The target is a ParB N-terminal domain-containing protein from Streptomyces.

Target sequence: MTARVVDGKPWTGRMRTAALRRGLVRPAEFSTWIGARRYHERHGRDRQVLEKLRASIPRDGIREPLLLGVRATDRLVFVFEGHHRAVIALELGVRSFPFQWFWDPDVKVVEHEPFPHHALGPDGQDWLCHQEARS

Starting binder sequence: HKEELEKVLEEIKELVRKGPLSEYISKIAYFAVKKQMIKIVPLSDPDAKKFIDDFKDEFKKVLKQGSKEKMIEFLEKNTNLHYERIVKPREQ

Here is the predicted structure of the unmutated complex.
Amino acid sequence: MTARVVDGKPWTGRMRTAALRRGLVRPAEFSTWIGARRYHERHGRDRQVLEKLRASIPRDGIREPLLLGVRATDRLVFVFEGHHRAVIALELGVRSFPFQWFWDPDVKVVEHEPFPHHALGPDGQDWLCHQEARS
Amino acid sequence: HKEELEKVLEEIKELVRKGPLSEYISKIAYFAVKKQMIKIVPLSDPDAKKFIDDFKDEFKKVLKQGSKEKMIEFLEKNTNLHYERIVKPREQ
Repeated sequence: MTARVVDGKPWTGRMRTAALRRGLVRPAEFSTWIGARRYHERHGRDRQVLEKLRASIPRDGIREPLLLGVRATDRLVFVFEGHHRAVIALELGVRSFPFQWFWDPDVKVVEHEPFPHHALGPDGQDWLCHQEARS
Repeated sequence: HKEELEKVLEEIKELVRKGPLSEYISKIAYFAVKKQMIKIVPLSDPDAKKFIDDFKDEFKKVLKQGSKEKMIEFLEKNTNLHYERIVKPREQ
């Protein structure tokens, strides 16, 4: 069986934007975050999305979680949804972003499993925000 | 390449069928298929980009319908179309 049934809400966390800048979390659809930005600036539909996010993120923060995939074979971490939000977070120096995650490519269903912080290296826990509001 | 697409499709169909009705599960399934499509024919190809843009637009509509069956049909339909229109012509 290649997938398990999810019986609850996905685990949601916050991650420091610097994890993107340091190359610890990569774009799924592009070679680099610089390349992702250039691609989105080149195409009118994508550019309009970036412009809207440049206006809204300073006011409202990043509200919709990014979707991260952790590659099961080697623990590499990719952004699967939220490339526009990631590009703008990097551009504006936003501190952190909310995220959900899953195991890729086994397409394993996450059962409230916490993010495997070791995927971000030996100090992986440092890239995860333990937001003060939680306790 | 057809086998690679079919393998991903069957895995995500089971994911959608067996999982709860949720946008999270539907997004995982959609992005798994999309990643495989882009891996086979990159977005630098203008026909592939147009297909992917249309695929995304349709996904948003199907997601709002809130139906596992329609999501499975959508993913299956577009995987087959991607192979026939984008991948197959480039293999021969």

None of these binders has been made or assayed, so every structure and every effect on binding is a computed prediction.

The first trial puts isoleucine in place of Lys34, which forms a salt bridge from the binder's second helix to target Glu29, and aspartate in place of Leu43, a loop residue resting on target Tyr39. The variant ranks worse, and the starting design remains the parent, the best design so far. Neither new residue keeps a steady contact, and binder Lys49 loses its hydrogen bond to Tyr39. Either replacement could be responsible.

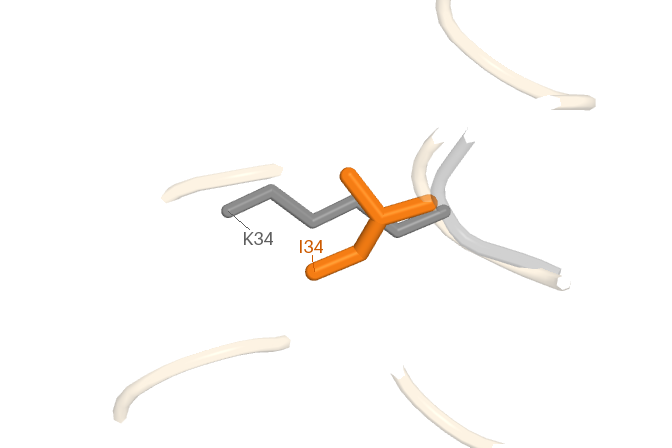
Isoleucine in place of Lys34, with the old side chain in gray overlaid on the new pose and the new one in orange; target residues, otherwise blue, are too distant to appear. These views use one predicted model apiece and draw its polar contacts as dashes; only those that persist from model to model count as bonds in the text.

The second trial combines serine in place of Lys18, a first-helix residue that grazes target Val5, with alanine in place of Phe31, a second-helix residue lying against target Phe80 and Glu81. The pair ranks far better and becomes the parent. Ser18 stays peripheral, while Ala31 still meets Phe80, and binder Tyr30 and Lys34 now engage Glu81 as binder Lys27 releases it. Removing the ring plausibly lets the helix settle better, although the two replacements are not separated.

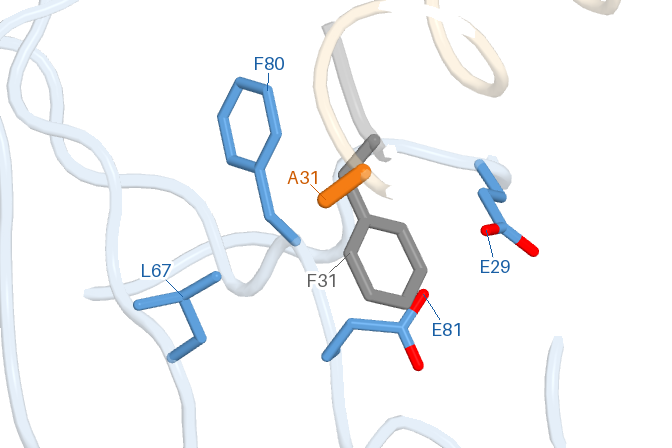
Alanine in place of Phe31, with target Glu29, Leu67, Phe80 and Glu81.

Next comes lysine in place of Glu11, which only brushes target Pro105 and Val107 from the first helix. This replacement is computed to be favorable and is carried forward. Lys11 forms a salt bridge with target Asp106, and binder Ile25 gains contact with target Val5. The likely reason is that a positive side chain suits this acidic loop better than a negative one.

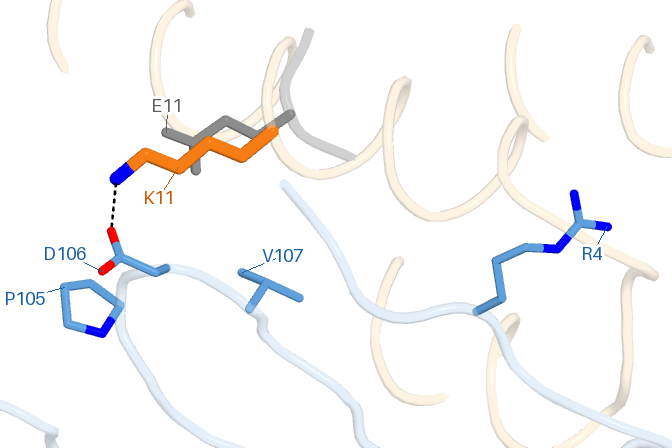
Lysine in place of Glu11, with target Arg4, Pro105, Asp106 and Val107.

The fourth trial introduces methionine in place of Tyr24 and tryptophan in place of Lys35, both in the second helix. The tyrosine lies among target Pro10, Leu67, Gln100 and Val109 and hydrogen-bonds to the Trp101 backbone; the lysine touches target Ala28 and Phe80 and pairs with Asp104. The result ranks far worse and is discarded. Met24 retains only Gln100, while Trp35 adds contact with target Glu29 but gives up the salt bridge. Lost ring packing and lost charge pairing may both contribute.

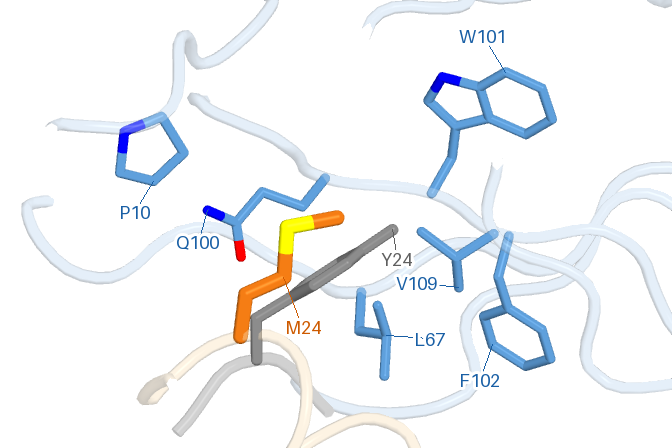
Methionine in place of Tyr24, with target Pro10, Leu67, Gln100, Trp101 and Val109.

The fifth trial sets phenylalanine in place of the same Tyr24, along with valine in place of Ile28, which sits a helical turn away against target Leu67 and Phe102. This design ranks better and is the new parent. Both residues keep their packing partners, though the Trp101 hydrogen bond disappears. Binder Lys11 gains a hydrogen bond to the backbone of target Pro105, and both it and binder Ala32 reach target Val107. The hydroxyl thus seems dispensable, and the smaller side chains may permit a closer fit.

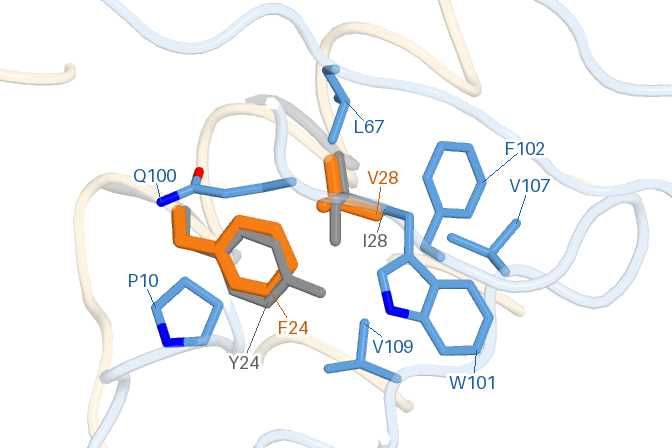
Phenylalanine in place of Tyr24 and valine in place of Ile28, with target Pro10, Leu67, Gln100, Phe102 and Val109.

In the sixth trial, phenylalanine stands in place of Pro20, a loop residue in marginal contact with target Val5. The change is computed to be unfavorable, so the parent is kept. The ring merely skims target Val5 and Val6, and binder Lys11 leaves target Val107. The loop may lose proline's rigidity with little packing in return.

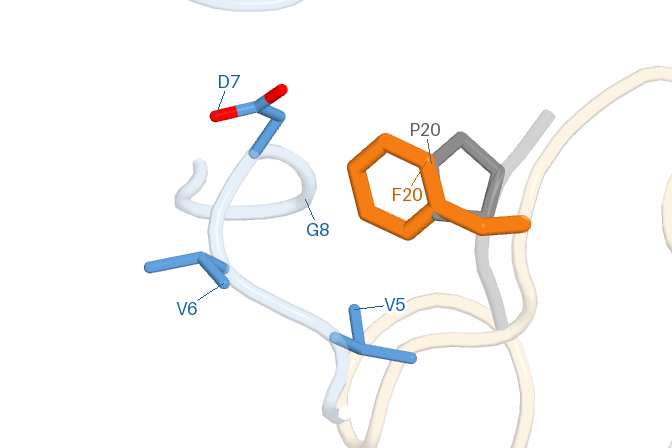
Phenylalanine in place of Pro20, with target Val5, Val6, Asp7 and Gly8.

The seventh trial uses methionine in place of both Pro20 and Lys49. From the third helix, that lysine lies along target Tyr39 and His43 and pairs with Asp46. The variant ranks worse and is dropped. Met49 preserves the packing without the salt bridge, and Met20 hardly reaches target Asp7. The missing charge, the altered loop or both could explain the decline.

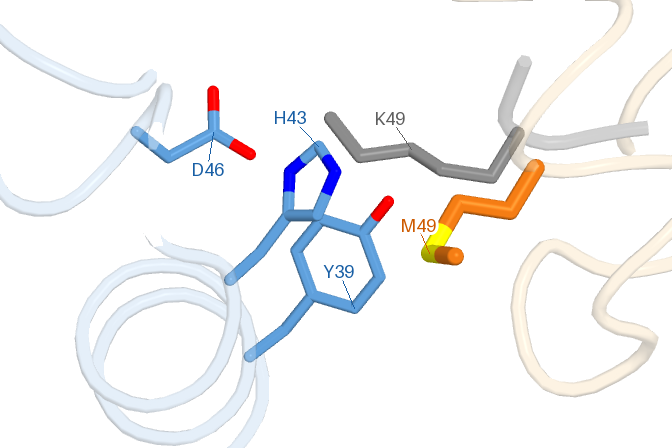
Methionine in place of Lys49, with target Tyr39, His43 and Asp46.

Tyrosine in place of Val8, a first-helix residue with no stable target contact, is then combined with leucine in place of Ser22, a loop residue that grazes target Gly8. Together they are computed to be strongly unfavorable, and neither is kept. Tyr8 only brushes target Pro105 and Val107, and Leu22 finds no steady partner. Although binder Leu15 and Leu21 gain contacts, Lys11 loses its packing and backbone hydrogen bond, suggesting that the added bulk disturbs its fit.

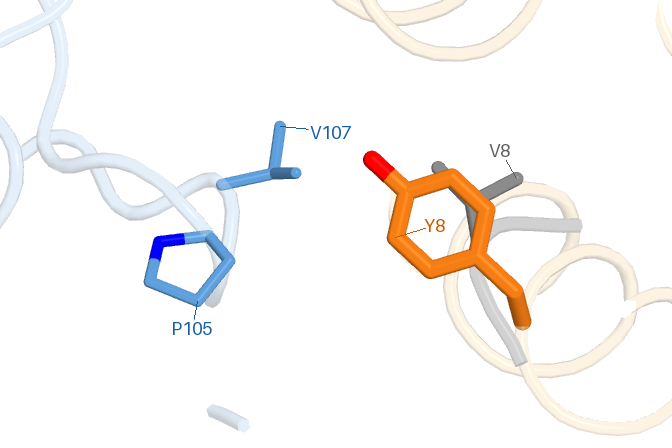
Tyrosine in place of Val8, with target Pro105 and Val107.

The ninth trial puts asparagine in place of Gly19, in the loop just within reach of target Val5, and phenylalanine in place of Ala31, which rests on target Phe80. It ranks far worse, leaving the parent unchanged. Asn19 settles against Val5 and Phe31 spans target Leu67, Phe80 and Glu81, yet binder Tyr30 and Lys34 both lose Glu81. This mirrors the second trial and suggests that the ring displaces more useful interactions, though losing the flexible glycine may also matter.

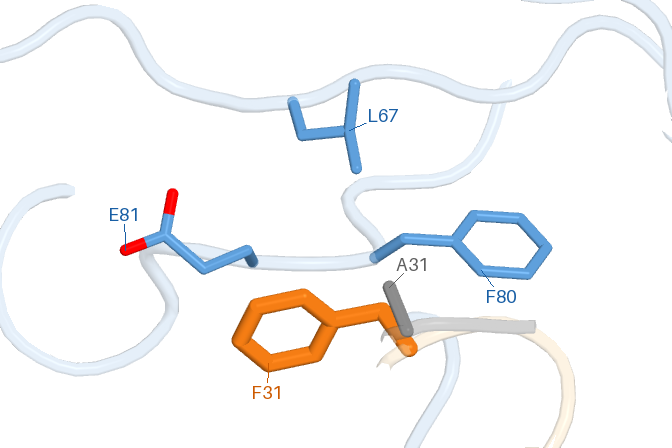
Phenylalanine in place of Ala31, with target Leu67, Phe80 and Glu81.

The tenth trial pairs glutamine in place of Phe24, whose ring contacts target Pro10, Leu67, Gln100 and Val109, with valine in place of Ala31, beside target Phe80. The combination ranks worse and is set aside. Gln24 hydrogen-bonds to the backbone of target Trp101 and reaches Glu111 but abandons Pro10 and Leu67. Val31 adds target Leu67 and Phe102, while binder Lys11 loses its salt bridge. The new contacts apparently fail to repay those lost.

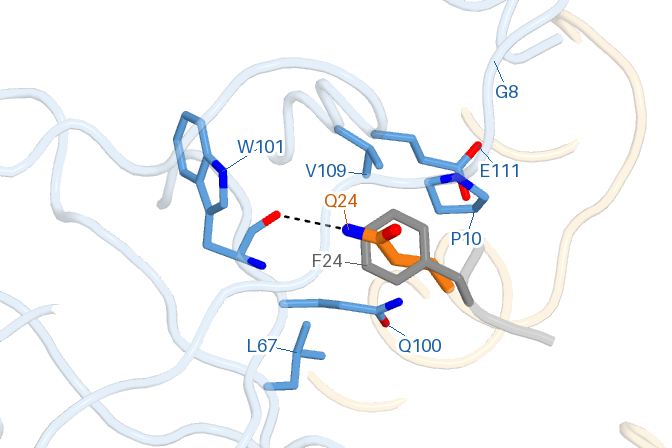
Glutamine in place of Phe24, with target Pro10, Leu67, Gln100, Trp101, Val109 and Glu111.

Two loop replacements follow: alanine in place of Ser22, at the edge of target Gly8, and phenylalanine in place of Ser44, which has no consistent target partner. They are computed to be unfavorable and are not retained. Ala22 still only grazes Gly8, and Phe44 scarcely meets target Tyr39. The contacts do not explain this result.

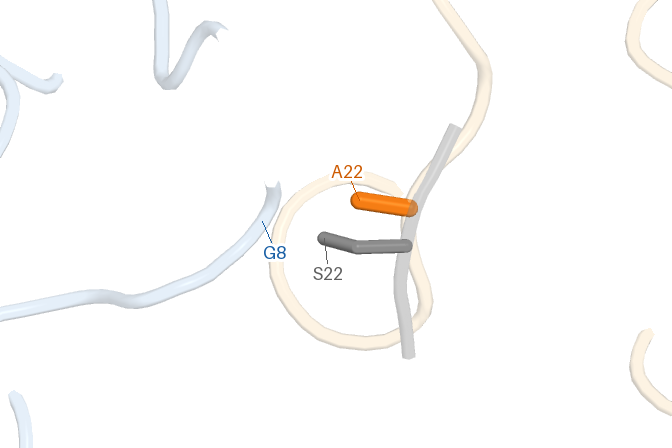
Alanine in place of Ser22, with target Gly8.

The twelfth trial has tryptophan in place of Lys11, which engages target Pro105, Asp106 and Val107, and tyrosine in place of Phe24, on the patch around target Pro10 and Leu67. It ranks worse than the parent, which stays. Tyr24 restores the hydrogen bond to target Trp101, while Trp11 lies against Pro105 and Asp106 without pairing charges. Binder Ile12 and Ala32 also part from Val107. A poorer fit to this target loop is a likely cause, although neither replacement is isolated.

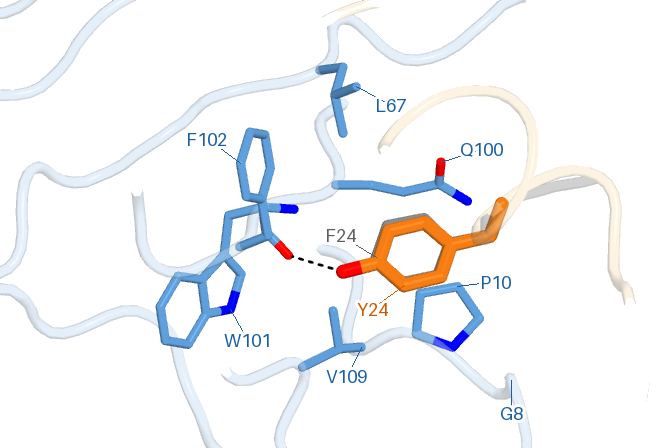
Tyrosine in place of Phe24, with target Pro10, Leu67, Gln100, Trp101 and Val109.

Leucine in place of Phe24 and proline in place of Ala31 next alter the residues facing the target's Leu67 patch and Phe80, respectively. This variant ranks far worse and is rejected. Leu24 holds target Pro10 and Val109 but loses Leu67 and Gln100, while Pro31 touches Leu67 and Phe80. Leucine probably covers the patch less well than a ring, and proline, lacking a backbone amide hydrogen, may distort the helix.

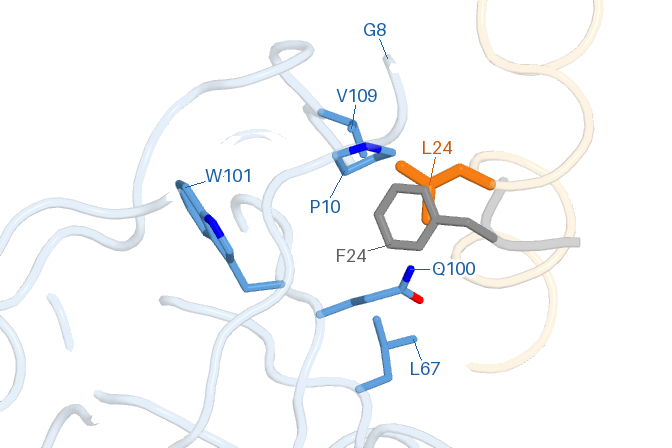
Leucine in place of Phe24, with target Pro10, Leu67, Gln100 and Val109.

The fourteenth trial puts tryptophan in place of Ile12, a first-helix residue resting on target Val107. The replacement is computed to be unfavorable, and isoleucine stays. Trp12 reaches target Phe102 as well as Val107, but binder Ala32 loses Val107 and Lys11 no longer packs against target Asp106. The large indole may crowd its neighbors away from the loop.

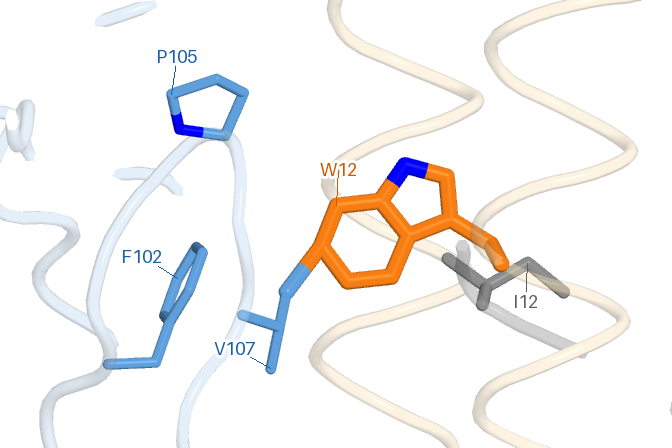
Tryptophan in place of Ile12, with target Phe102, Pro105 and Val107.

Glutamate in place of Lys11, the salt-bridge partner of target Asp106, is then tried alone. It ranks worse and is not adopted. Glu11 still touches Asp106, now bringing like charges together, and loses the contacts with target Pro105 and Val107. Taken with the third trial, this supports a predicted preference for positive charge here.

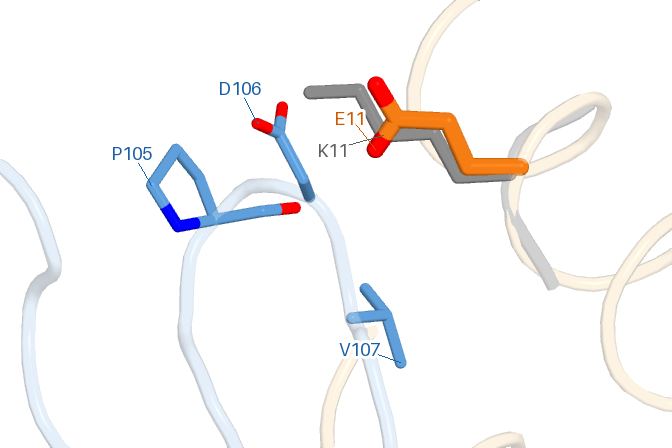
Glutamate in place of Lys11, with target Pro105, Asp106 and Val107.

The sixteenth trial introduces glutamate in place of Ile12 and aspartate in place of Ala32, which meet target Val107 from the first and second helices. The computed effect is strongly unfavorable, and the parent stands. The binder shifts on the target: Asp32 remains against Val107, Glu12 has no steady contact, and binder Lys11 loses its salt bridge. Carboxylates are probably costly to bury against a nonpolar valine in an already acidic loop.

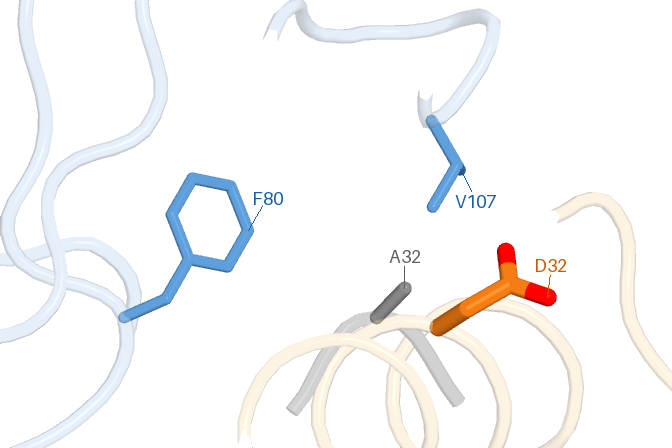
Aspartate in place of Ala32, with target Phe80 and Val107.

The seventeenth trial sets phenylalanine in place of both Lys11, paired with target Asp106, and Ala31, against target Phe80. The design ranks far worse and is discarded. Phe11 spreads over target Met1, Ala3, Pro105, Asp106 and Val107 but forms neither of lysine's polar bonds. Phe31 again meets target Glu81 as binder Tyr30 loses it. Broader contact seems a poor substitute for matched charge and size.

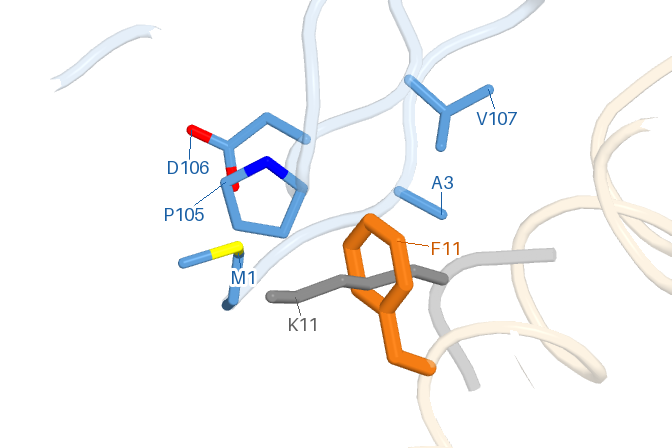
Phenylalanine in place of Lys11, with target Met1, Ala3, Pro105, Asp106 and Val107.

Glutamine in place of Lys11, at the target's Asp106 loop, is next combined with serine in place of Asp53, a third-helix residue touching target Arg45. The pair is computed to be unfavorable and is dropped. Both new side chains barely reach their former partners. Each replacement removes a charge that complements the target, so either may contribute.

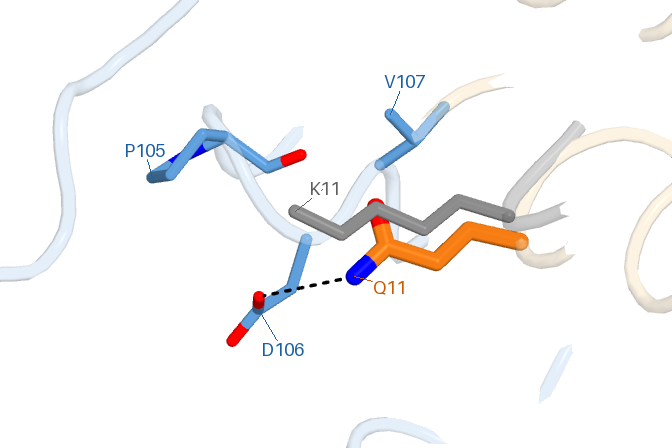
Glutamine in place of Lys11, with target Pro105, Asp106 and Val107.

The nineteenth trial puts lysine in place of Ile38, which leans on target Glu29 from the second helix. It ranks worse, and the parent is retained. Lys38 touches Glu29 without forming a salt bridge, while binder Lys34 loses its own bridge to that residue and binder Leu43 leaves target Phe30. A second lysine one turn away may disrupt the existing pair.

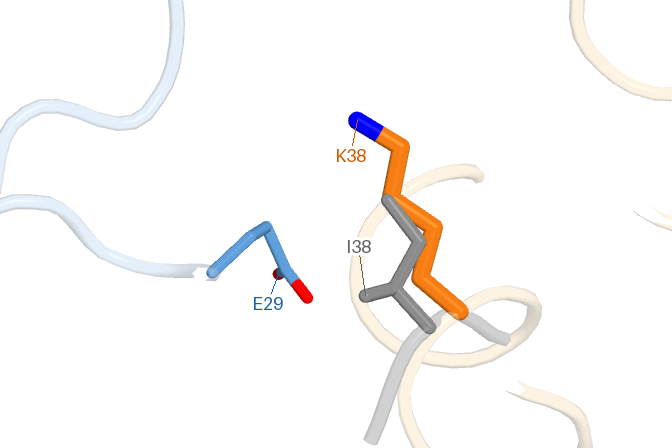
Lysine in place of Ile38, with target Glu29.

The best design overall comes from the fifth trial and ranks far better than the start, with a confidently predicted interface. It carries lysine in place of Glu11, serine in place of Lys18, phenylalanine in place of Tyr24, valine in place of Ile28 and alanine in place of Phe31.

Final binder sequence: HKEELEKVLEKIKELVRSGPLSEFISKVAYAAVKKQMIKIVPLSDPDAKKFIDDFKDEFKKVLKQGSKEKMIEFLEKNTNLHYERIVKPREQ

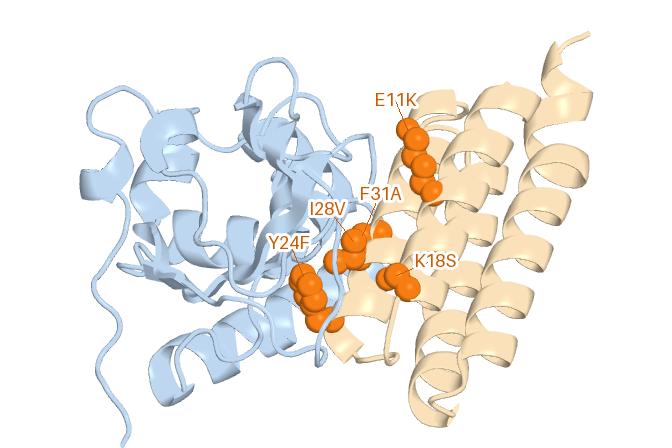
The final complex, with the target in pale blue, the binder in pale orange and side chains that differ from the start as orange spheres.

Against this target, the predictions favor a second helix with an aromatic ring at position 24 and compact side chains further along the same face. Binder Phe24 covers target Pro10, Leu67, Gln100 and Val109, binder Val28 meets target Leu67 and Phe102, and binder Ala31 fits against target Phe80, although the evidence for these positions comes from paired replacements. Modest nonpolar residues at binder positions 12 and 32 suit target Val107.

The best isolated preference is for lysine at binder position 11, opposite target Asp106. The predictions also favor keeping binder Lys34 near target Glu29 and Glu81, binder Lys49 near target Asp46, and binder Leu43 against target Phe30 and Tyr39. They disfavor designs with bulk or proline at binder position 31, no ring at 24, acids or large aromatics facing the target's Asp106 loop, a replacement for Pro20, or an extra lysine at 38. Added contacts tend to bring no predicted benefit when they displace neighbors that already fit.